Engineer: What are we starting from?

Analyst: An antibody Fv, VH plus VL, against a DUF1922 domain-containing protein from an unclassified Candidatus Bathyarchaeota archaeon. Residues are numbered sequentially along each chain.

Engineer: Here is the target sequence: MYLVIICHNCGQFLLAKTGQKTRRCPYCETRLVLDKAKKVAHTKTAQEASSVIRALKRKNSVGSL
And the starting Fv: VH: QVQLQESGGDLVKPGGSLRLSCAASGFTFSDYNMNWVRQAPGKGLEWLSSINYVGSHINYADSVKGRFTISRDNAKNSLYLQMNSLRAEDTAVYYCARIQIIYGTGTFIDYWGQGTLVTVSS VL: QSALTQPPSASGSPGQSVTISCTGTSSDVGRMKYLSWYQQHPGKAPKLMIYEVTKRPSGVPDRFSGSKSGNTASLTVSGLQAEDEADYFCSSLARKGTWVFGGGTKLTVL

Computed backbone of the complex, before any changes:
Amino acid sequence: MYLVIICHNCGQFLLAKTGQKTRRCPYCETRLVLDKAKKVAHTKTAQEASSVIRALKRKNSVGSL
Amino acid sequence: QVQLQESGGDLVKPGGSLRLSCAASGFTFSDYNMNWVRQAPGKGLEWLSSINYVGSHINYADSVKGRFTISRDNAKNSLYLQMNSLRAEDTAVYYCARIQIIYGTGTFIDYWGQGTLVTVSS
Amino acid sequence: QSALTQPPSASGSPGQSVTISCTGTSSDVGRMKYLSWYQQHPGKAPKLMIYEVTKRPSGVPDRFSGSKSGNTASLTVSGLQAEDEADYFCSSLARKGTWVFGGGTKLTVL
């Protein structure tokens, strides 16, 4: 089981494995507590989680200000 | 349309306390992380503290840890800075600032308030 | 010292170009992916000019541009005008969920 979560510090989408307690964000290196992280999807496989991340990035990739 | 208005700046003596407020309007306040940043007269910008959109994650600069407390009330669209044990070097204009996050893209400060002056003097 | 280093001053004549540098001096700022530039006129709040190293928000003239090489980001102001005279600060999200500002650069239009 895999999670798609959001880093509360830099906003990047992350892949994490169910059952992990913490993860360092690979983009800004802040330490995330996974129980408290904003979760946007659960998937059976890492490939599915990666596909969800690509879709979310495509949806959100407009630099609107 | 996005507006941030700081208030509560005043003249206080060393060792005193002061509470700053920042009223937010023109956006959904509970969706945004927030910063406090200060600027001493004639000096640069100094980041002080950040708080995430629900108030569950807070960071402080070393210069203010243990003396300053950031908080937010999302029902009142308000950000706060409680400042205790004030020192002369805390004299500055204090800004609240909105942190924009574009999920999957990036994060940056996009709007600043007008600032409120805090003077710490005997 | 700040984890971001800027020259204290820069100058140019009207119509010329000037470049202001911002160098990461600590691993805490990583690769400076989240580097932003702010303009501040005397007595005013800072204004966002560039985010994510190269991007301009709506309403910022295209004569302001950002770039990066290695650990040094640059703000270039082309076609210099009198109103560009201001202080310029770089800023970045840093490791451990903190934010840093460069010391600022006073830009003078001669």

Engineer: Where does the Fv sit?

Analyst: On a patch of target strands (I6, G11, Q12, F13, E29, T30), loops (H8, N9, C10, Y27, C28, K38), helix residues K57 and N60, and the tail from V62 to L65. The structures are modelled, and whether each change helps or hurts binding is likewise a computed prediction that no experiment has confirmed. The starting Fv is the first current lead.

Engineer: Trial 1 is VH G104->Q/F108->K, both in CDR-H3. What happens?

Analyst: Predicted affinity falls, so the current lead stays. G104 pairs backbone to backbone with target G11, and F108 packs against target L65. Neither new side chain is placed with confidence. Swapping an aromatic ring for a charged lysine beside a leucine probably costs hydrophobic contact, but the two substitutions can't be separated.

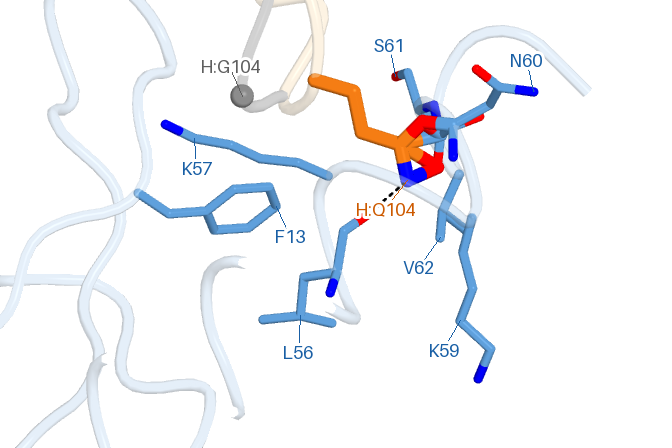
VH G104->Q in close-up, with the old side chain gray, the new one orange, and target residues including F13, K57 and N60 in blue. Throughout, dashed lines are the polar contacts of just the one model drawn; some don't hold up in repeat predictions, and the text doesn't count them.

Engineer: Trial 2 is VH Y103->E/VL L93->T, one in CDR-H3 and one in CDR-L3.

Analyst: This pair is predicted to bind more weakly and is dropped. Y103 lies over target I6, G11 and F13, while L93 rests on target C10 and C28. The model can't settle either replacement. Both are more polar than what they replace, which likely suits these contacts poorly.

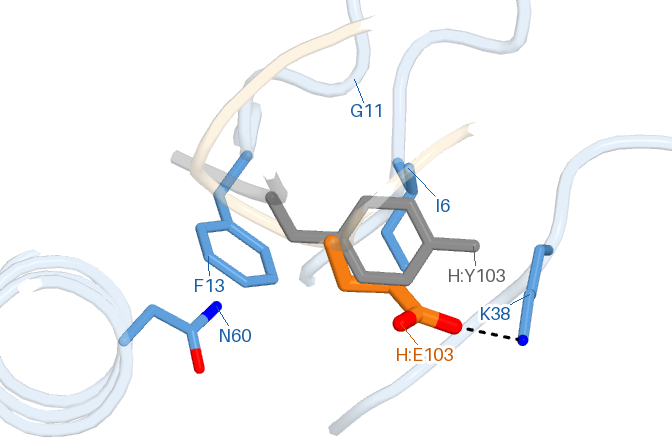
VH Y103->E in close-up, near target I6, G11, F13, K38 and N60.

Engineer: Trial 3 is VH Y103->E by itself.

Analyst: The modelled interface deteriorates again, and the current lead is unchanged. This isolates the glutamate as harmful on its own, leaving the share of L93->T unknown. A charged side chain is probably a poor substitute for an aromatic one against I6 and F13, though its position remains uncertain.

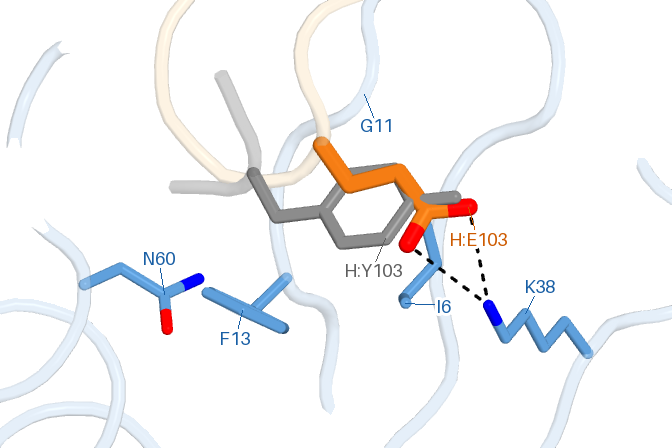
VH Y103->E as a single substitution, near target I6, G11, F13, K38 and N60.

Engineer: Trial 4 is VH I102->G/VL L93->V.

Analyst: It is expected to hurt, and neither substitution is kept. I102 in CDR-H3 packs on target G63, and L93 again covers C10 and C28. Both replacements are smaller, so lost hydrophobic surface is a reasonable inference, but the new contacts are unresolved and the blame can't be divided.

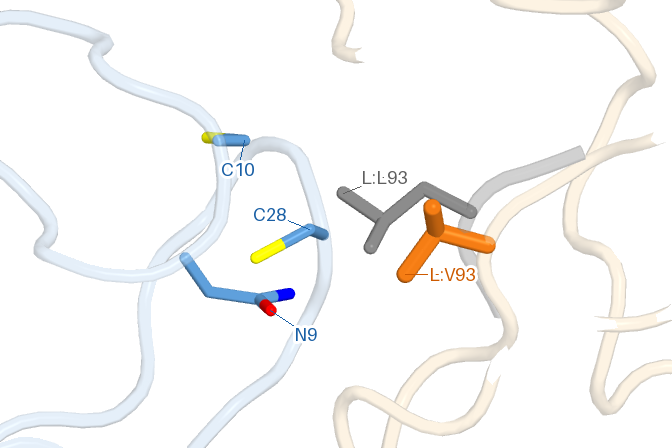
VL L93->V laid onto the earlier design's pose, near target N9, C10 and C28.

Engineer: Trial 5 is VH G104->L/VL Y51->F. Position 51 is in the VL framework.

Analyst: Predicted affinity drops, and the starting Fv remains the lead. G104 has its backbone pairing with G11, and Y51 packs on target L65. A bulky leucine may crowd the spot where glycine sits, but the model gives no dependable position for either new side chain, and the effects are mixed.

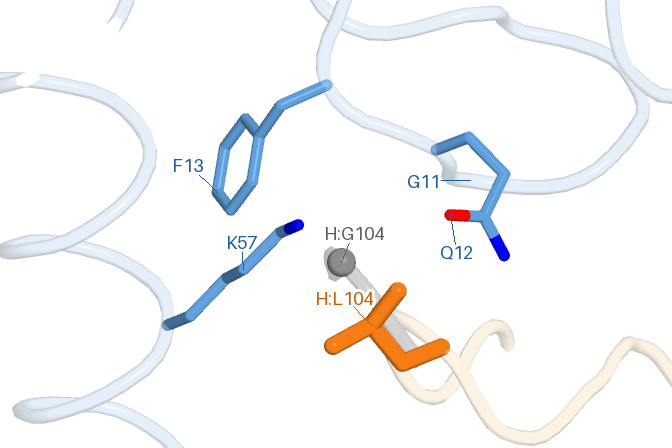
VH G104->L in close-up, near target G11, Q12, F13 and K57.

Engineer: Trial 6 is VH I102->Y/VL R95->H.

Analyst: The pair is predicted to bind more weakly, so it goes no further. R95 in CDR-L3 forms a salt bridge with target E29, and I102 packs on G63. Histidine is usually less positively charged than arginine, which may weaken the attraction to E29. The tyrosine could contribute too, and neither placement is clear.

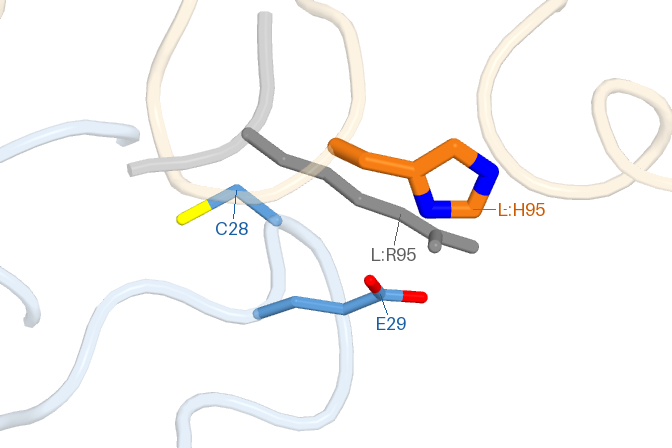
VL R95->H in close-up, near target C28 and E29.

Engineer: Trial 7 is VH H57->D/VL Y34->F, in CDR-H2 and CDR-L1.

Analyst: The modelled interface improves, and both substitutions carry forward in a new current lead. H57 only packs on target H8; D57 keeps that contact and adds a hydrogen bond to it. Y34 merely grazes C10, Q12 and Y27, whereas F34 packs on all three. Y103 loses its contact with G11. The less polar ring probably suits its surroundings, but the gain belongs to the pair.

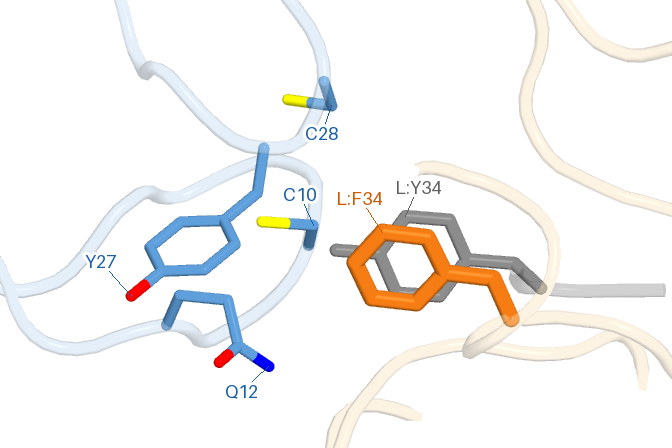
VL Y34->F in close-up, near target C10, Q12, Y27 and C28.

Engineer: Trial 8 is VH I102->G alone, on that lead.

Analyst: It is expected to hurt, and isoleucine stays. I102 has only slight contact with G11 and S64 here, and G102 is just as lightly engaged, with C10, G11 and Q12. Elsewhere, Y103 loses F13 and VL R31 loses its salt bridge with E29, despite new contacts from VH Y53, T105 and T107. Glycine's missing side chain may disturb the loop, an inference the mixed contacts cannot prove.

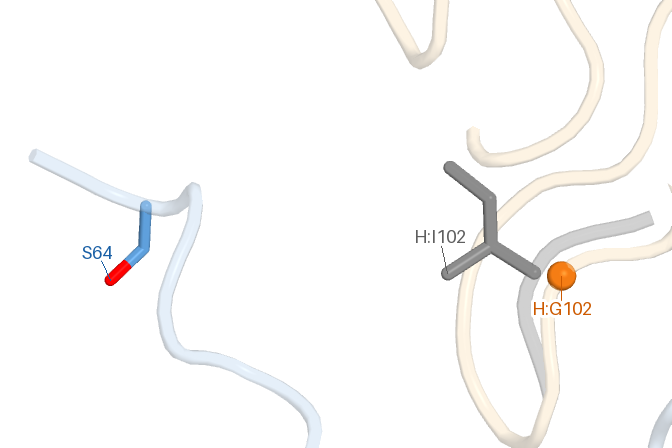
VH I102->G in close-up, near target S64.

Engineer: Trial 9 is VL G30->V/A94->G, in CDR-L1 and CDR-L3.

Analyst: Predicted affinity rises, and both substitutions join the current lead. G30 has no steady target contact, while V30 packs on target Y27, plausibly adding hydrophobic surface. Position 94 stays at the edge of C28 before and after. Nearby, K96 gains a backbone-to-backbone hydrogen bond with C28. The two contributions remain unseparated.

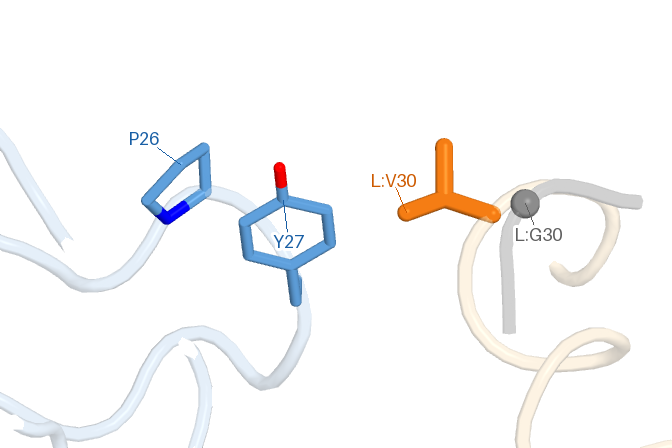
VL G30->V in close-up, near target P26 and Y27.

Engineer: Trial 10 is VH I101->Y, in CDR-H3.

Analyst: The predicted loss is large, and the substitution is rejected. I101 lies lightly against H8, N9, C10 and G11. Tyrosine is bigger and more polar, so it may not fit there, but its modelled position is too uncertain to show how.

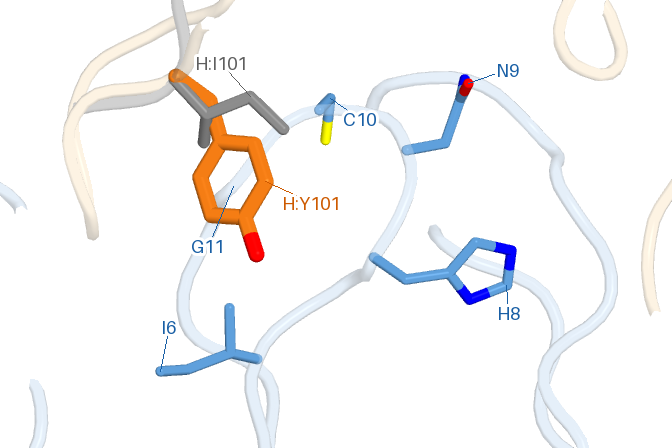
VH I101->Y in close-up, near target I6, H8, N9, C10 and G11.

Engineer: Trial 11 is VH I102->V/VL L93->V.

Analyst: Here too the modelled interface deteriorates greatly, leaving the lead as it was. I102 makes slight contact with G11, and L93 packs on C10. Each valine is a little smaller, which may leave contacts underfilled, though so large a predicted effect isn't explained by the unsettled contacts.

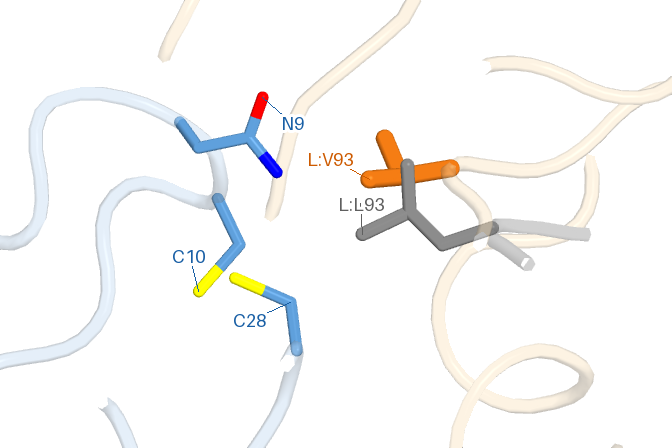
VL L93->V in close-up, near target N9, C10 and C28.

Engineer: Trial 12 is VH T105->D/VL R31->F.

Analyst: It is predicted to bind more weakly, and neither substitution is adopted. The backbone of residue 105 keeps its hydrogen bond to Q12. R31 gives up a salt bridge with E29, and F31 instead packs on C28 and E29. Losing the charge pairing is a likely cost, but T105->D may also matter.

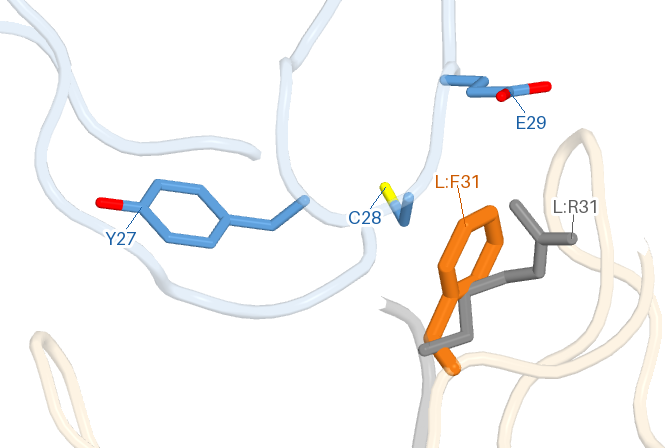
VL R31->F in close-up, near target Y27, C28 and E29.

Engineer: Trial 13 is VL Y51->G.

Analyst: Predicted affinity rises sharply, and G51 enters the current lead. In this lead Y51 has no steady target contact, and G51 only skims L65. Around it, VH F108 packs on L65, and VL K55 packs on V62 and hydrogen-bonds to its backbone. Y103 loses a backbone hydrogen bond to N60. Removing a bulky side chain probably makes room for these neighbors.

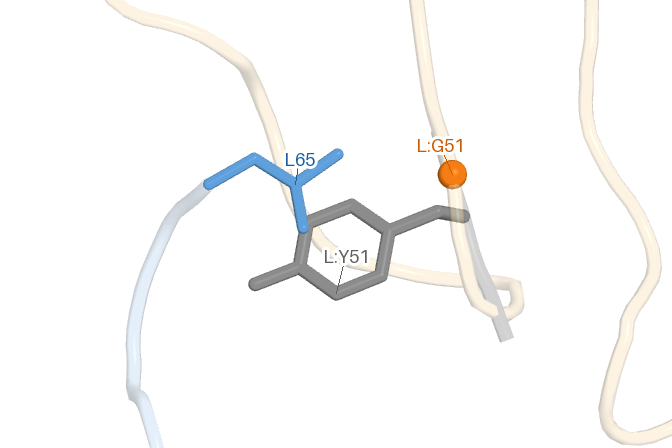
VL Y51->G in close-up, near target L65.

Engineer: Trial 14 is VH N52->P/G106->I, in CDR-H2 and CDR-H3.

Analyst: This pair is expected to hurt, so it is left out. P52 packs on H8, which N52 only brushes, while position 106 touches C10 and Q12 lightly either way. Y103 and T107 gain contacts, but Y103 loses K38 and K55 loses its packing on V62. That balance doesn't clearly explain the result.

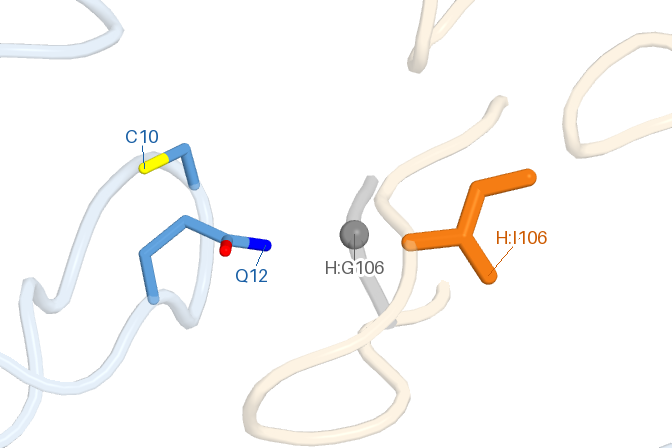
VH G106->I in close-up, near target C10 and Q12.

Engineer: Trial 15 is VH Y32->H/V54->G, in CDR-H1 and CDR-H2.

Analyst: The pair is predicted to bind more tightly and becomes part of the current lead. Neither position has steady target contact before or after. The one recorded gain is I102 packing on V62, so any effect is presumably indirect, and the contacts don't say which substitution matters.

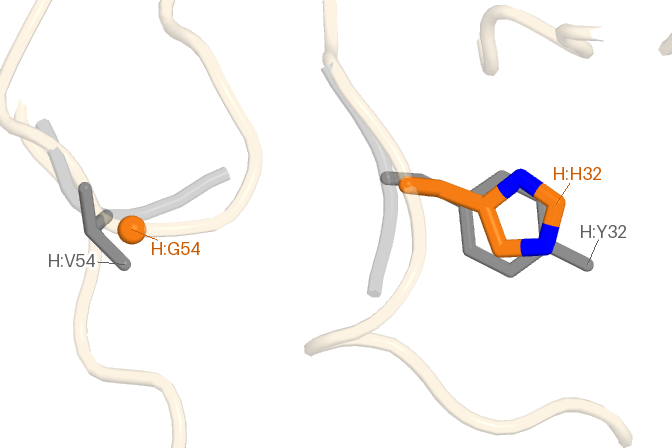
VH Y32->H and V54->G in close-up, where no target residue is close enough to be drawn.

Engineer: Trial 16 is VH I101->Y/VL D28->S.

Analyst: The modelled interface deteriorates badly, and the lead holds. Y101 now packs on C10 and G11, and S28 lightly meets E29. Y103 also gains hydrogen bonds to K38 and N60, but I102 and K55 lose V62, and K96 loses a backbone hydrogen bond to E29. Tyrosine's bulk may displace these neighbors, though D28->S could share the blame.

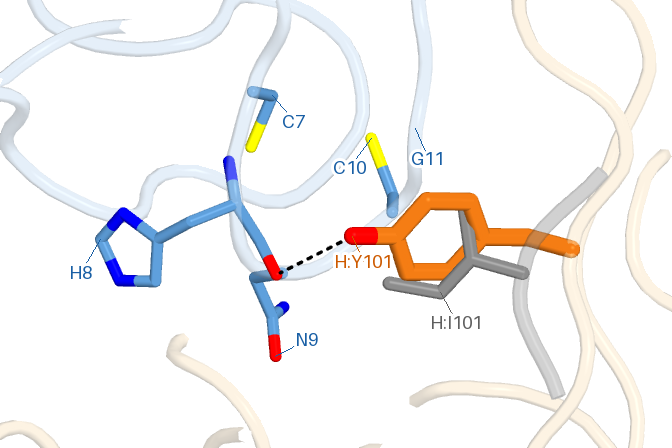
VH I101->Y in close-up, near target C7, H8, N9, C10 and G11.

Engineer: Trial 17 is VL G51->A.

Analyst: Predicted affinity falls, so glycine stays. Both residues only skim L65, but with A51 the packing of I102 on V62 and of K55 on S64 disappears. Even a small side chain may be unwelcome here.

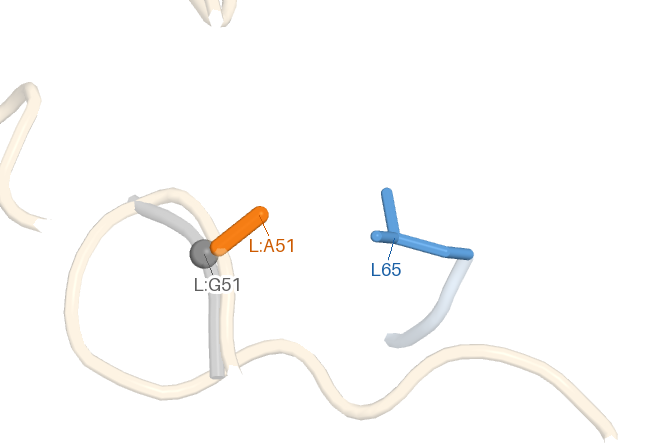
VL G51->A in close-up, near target L65.

Engineer: Which design is best overall?

Analyst: The lead from trial 15, predicted to bind far more tightly than the start. It carries VH Y32->H/V54->G/H57->D and VL G30->V/Y34->F/Y51->G/A94->G.

Engineer: Its sequence is: VH: QVQLQESGGDLVKPGGSLRLSCAASGFTFSDHNMNWVRQAPGKGLEWLSSINYGGSDINYADSVKGRFTISRDNAKNSLYLQMNSLRAEDTAVYYCARIQIIYGTGTFIDYWGQGTLVTVSS VL: QSALTQPPSASGSPGQSVTISCTGTSSDVVRMKFLSWYQQHPGKAPKLMIGEVTKRPSGVPDRFSGSKSGNTASLTVSGLQAEDEADYFCSSLGRKGTWVFGGGTKLTVL

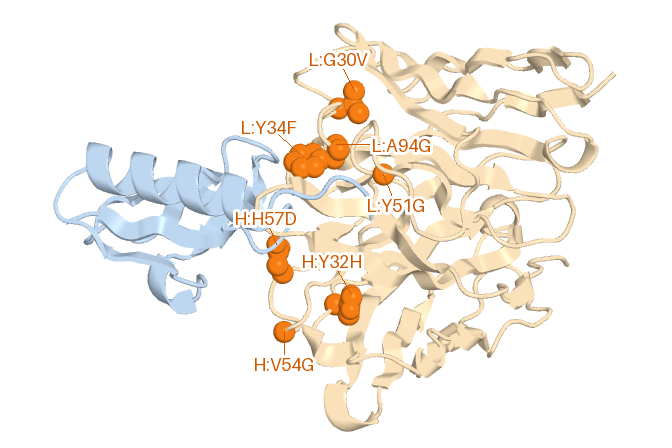
The whole final complex, with the target pale blue, the binder pale orange, and side chains that differ from the start shown as orange spheres.

Engineer: So what does this target want from a binder?

Analyst: The predictions favor a largely hydrophobic CDR-H3. Keep isoleucine at VH 101, since tyrosine is predicted to cost heavily both alone and in a pair. Keep it at 102 as well: glycine alone is unfavorable, while valine and tyrosine fail only in pairs. Y103 should stay aromatic against I6 and F13 rather than become glutamate. Glycine at 104 and phenylalanine at 108 look worth keeping, though their replacements were tried only in pairs.

Engineer: And around that loop?

Analyst: At VH 57, aspartate offers H8 a hydrogen bond. On VL, phenylalanine at 34 and valine at 30 give nonpolar contact around Y27. All three arrived in pairs, so their individual value is unproven. L93 is best left as leucine over C10, with the same caution. Positive charge facing E29 seems useful: R31 supplies the salt bridge in the final model, and replacing R31 or R95 coincides with predicted losses, again only in pairs. VL 51 gives the clearest lesson: glycine is favored over both tyrosine and alanine, leaving K55 and F108 to engage the V62 to L65 tail. Avoid bulk there, avoid acid at VH 103, and don't assume that more contacts mean tighter binding; trial 16 gains several and is still predicted to be much worse.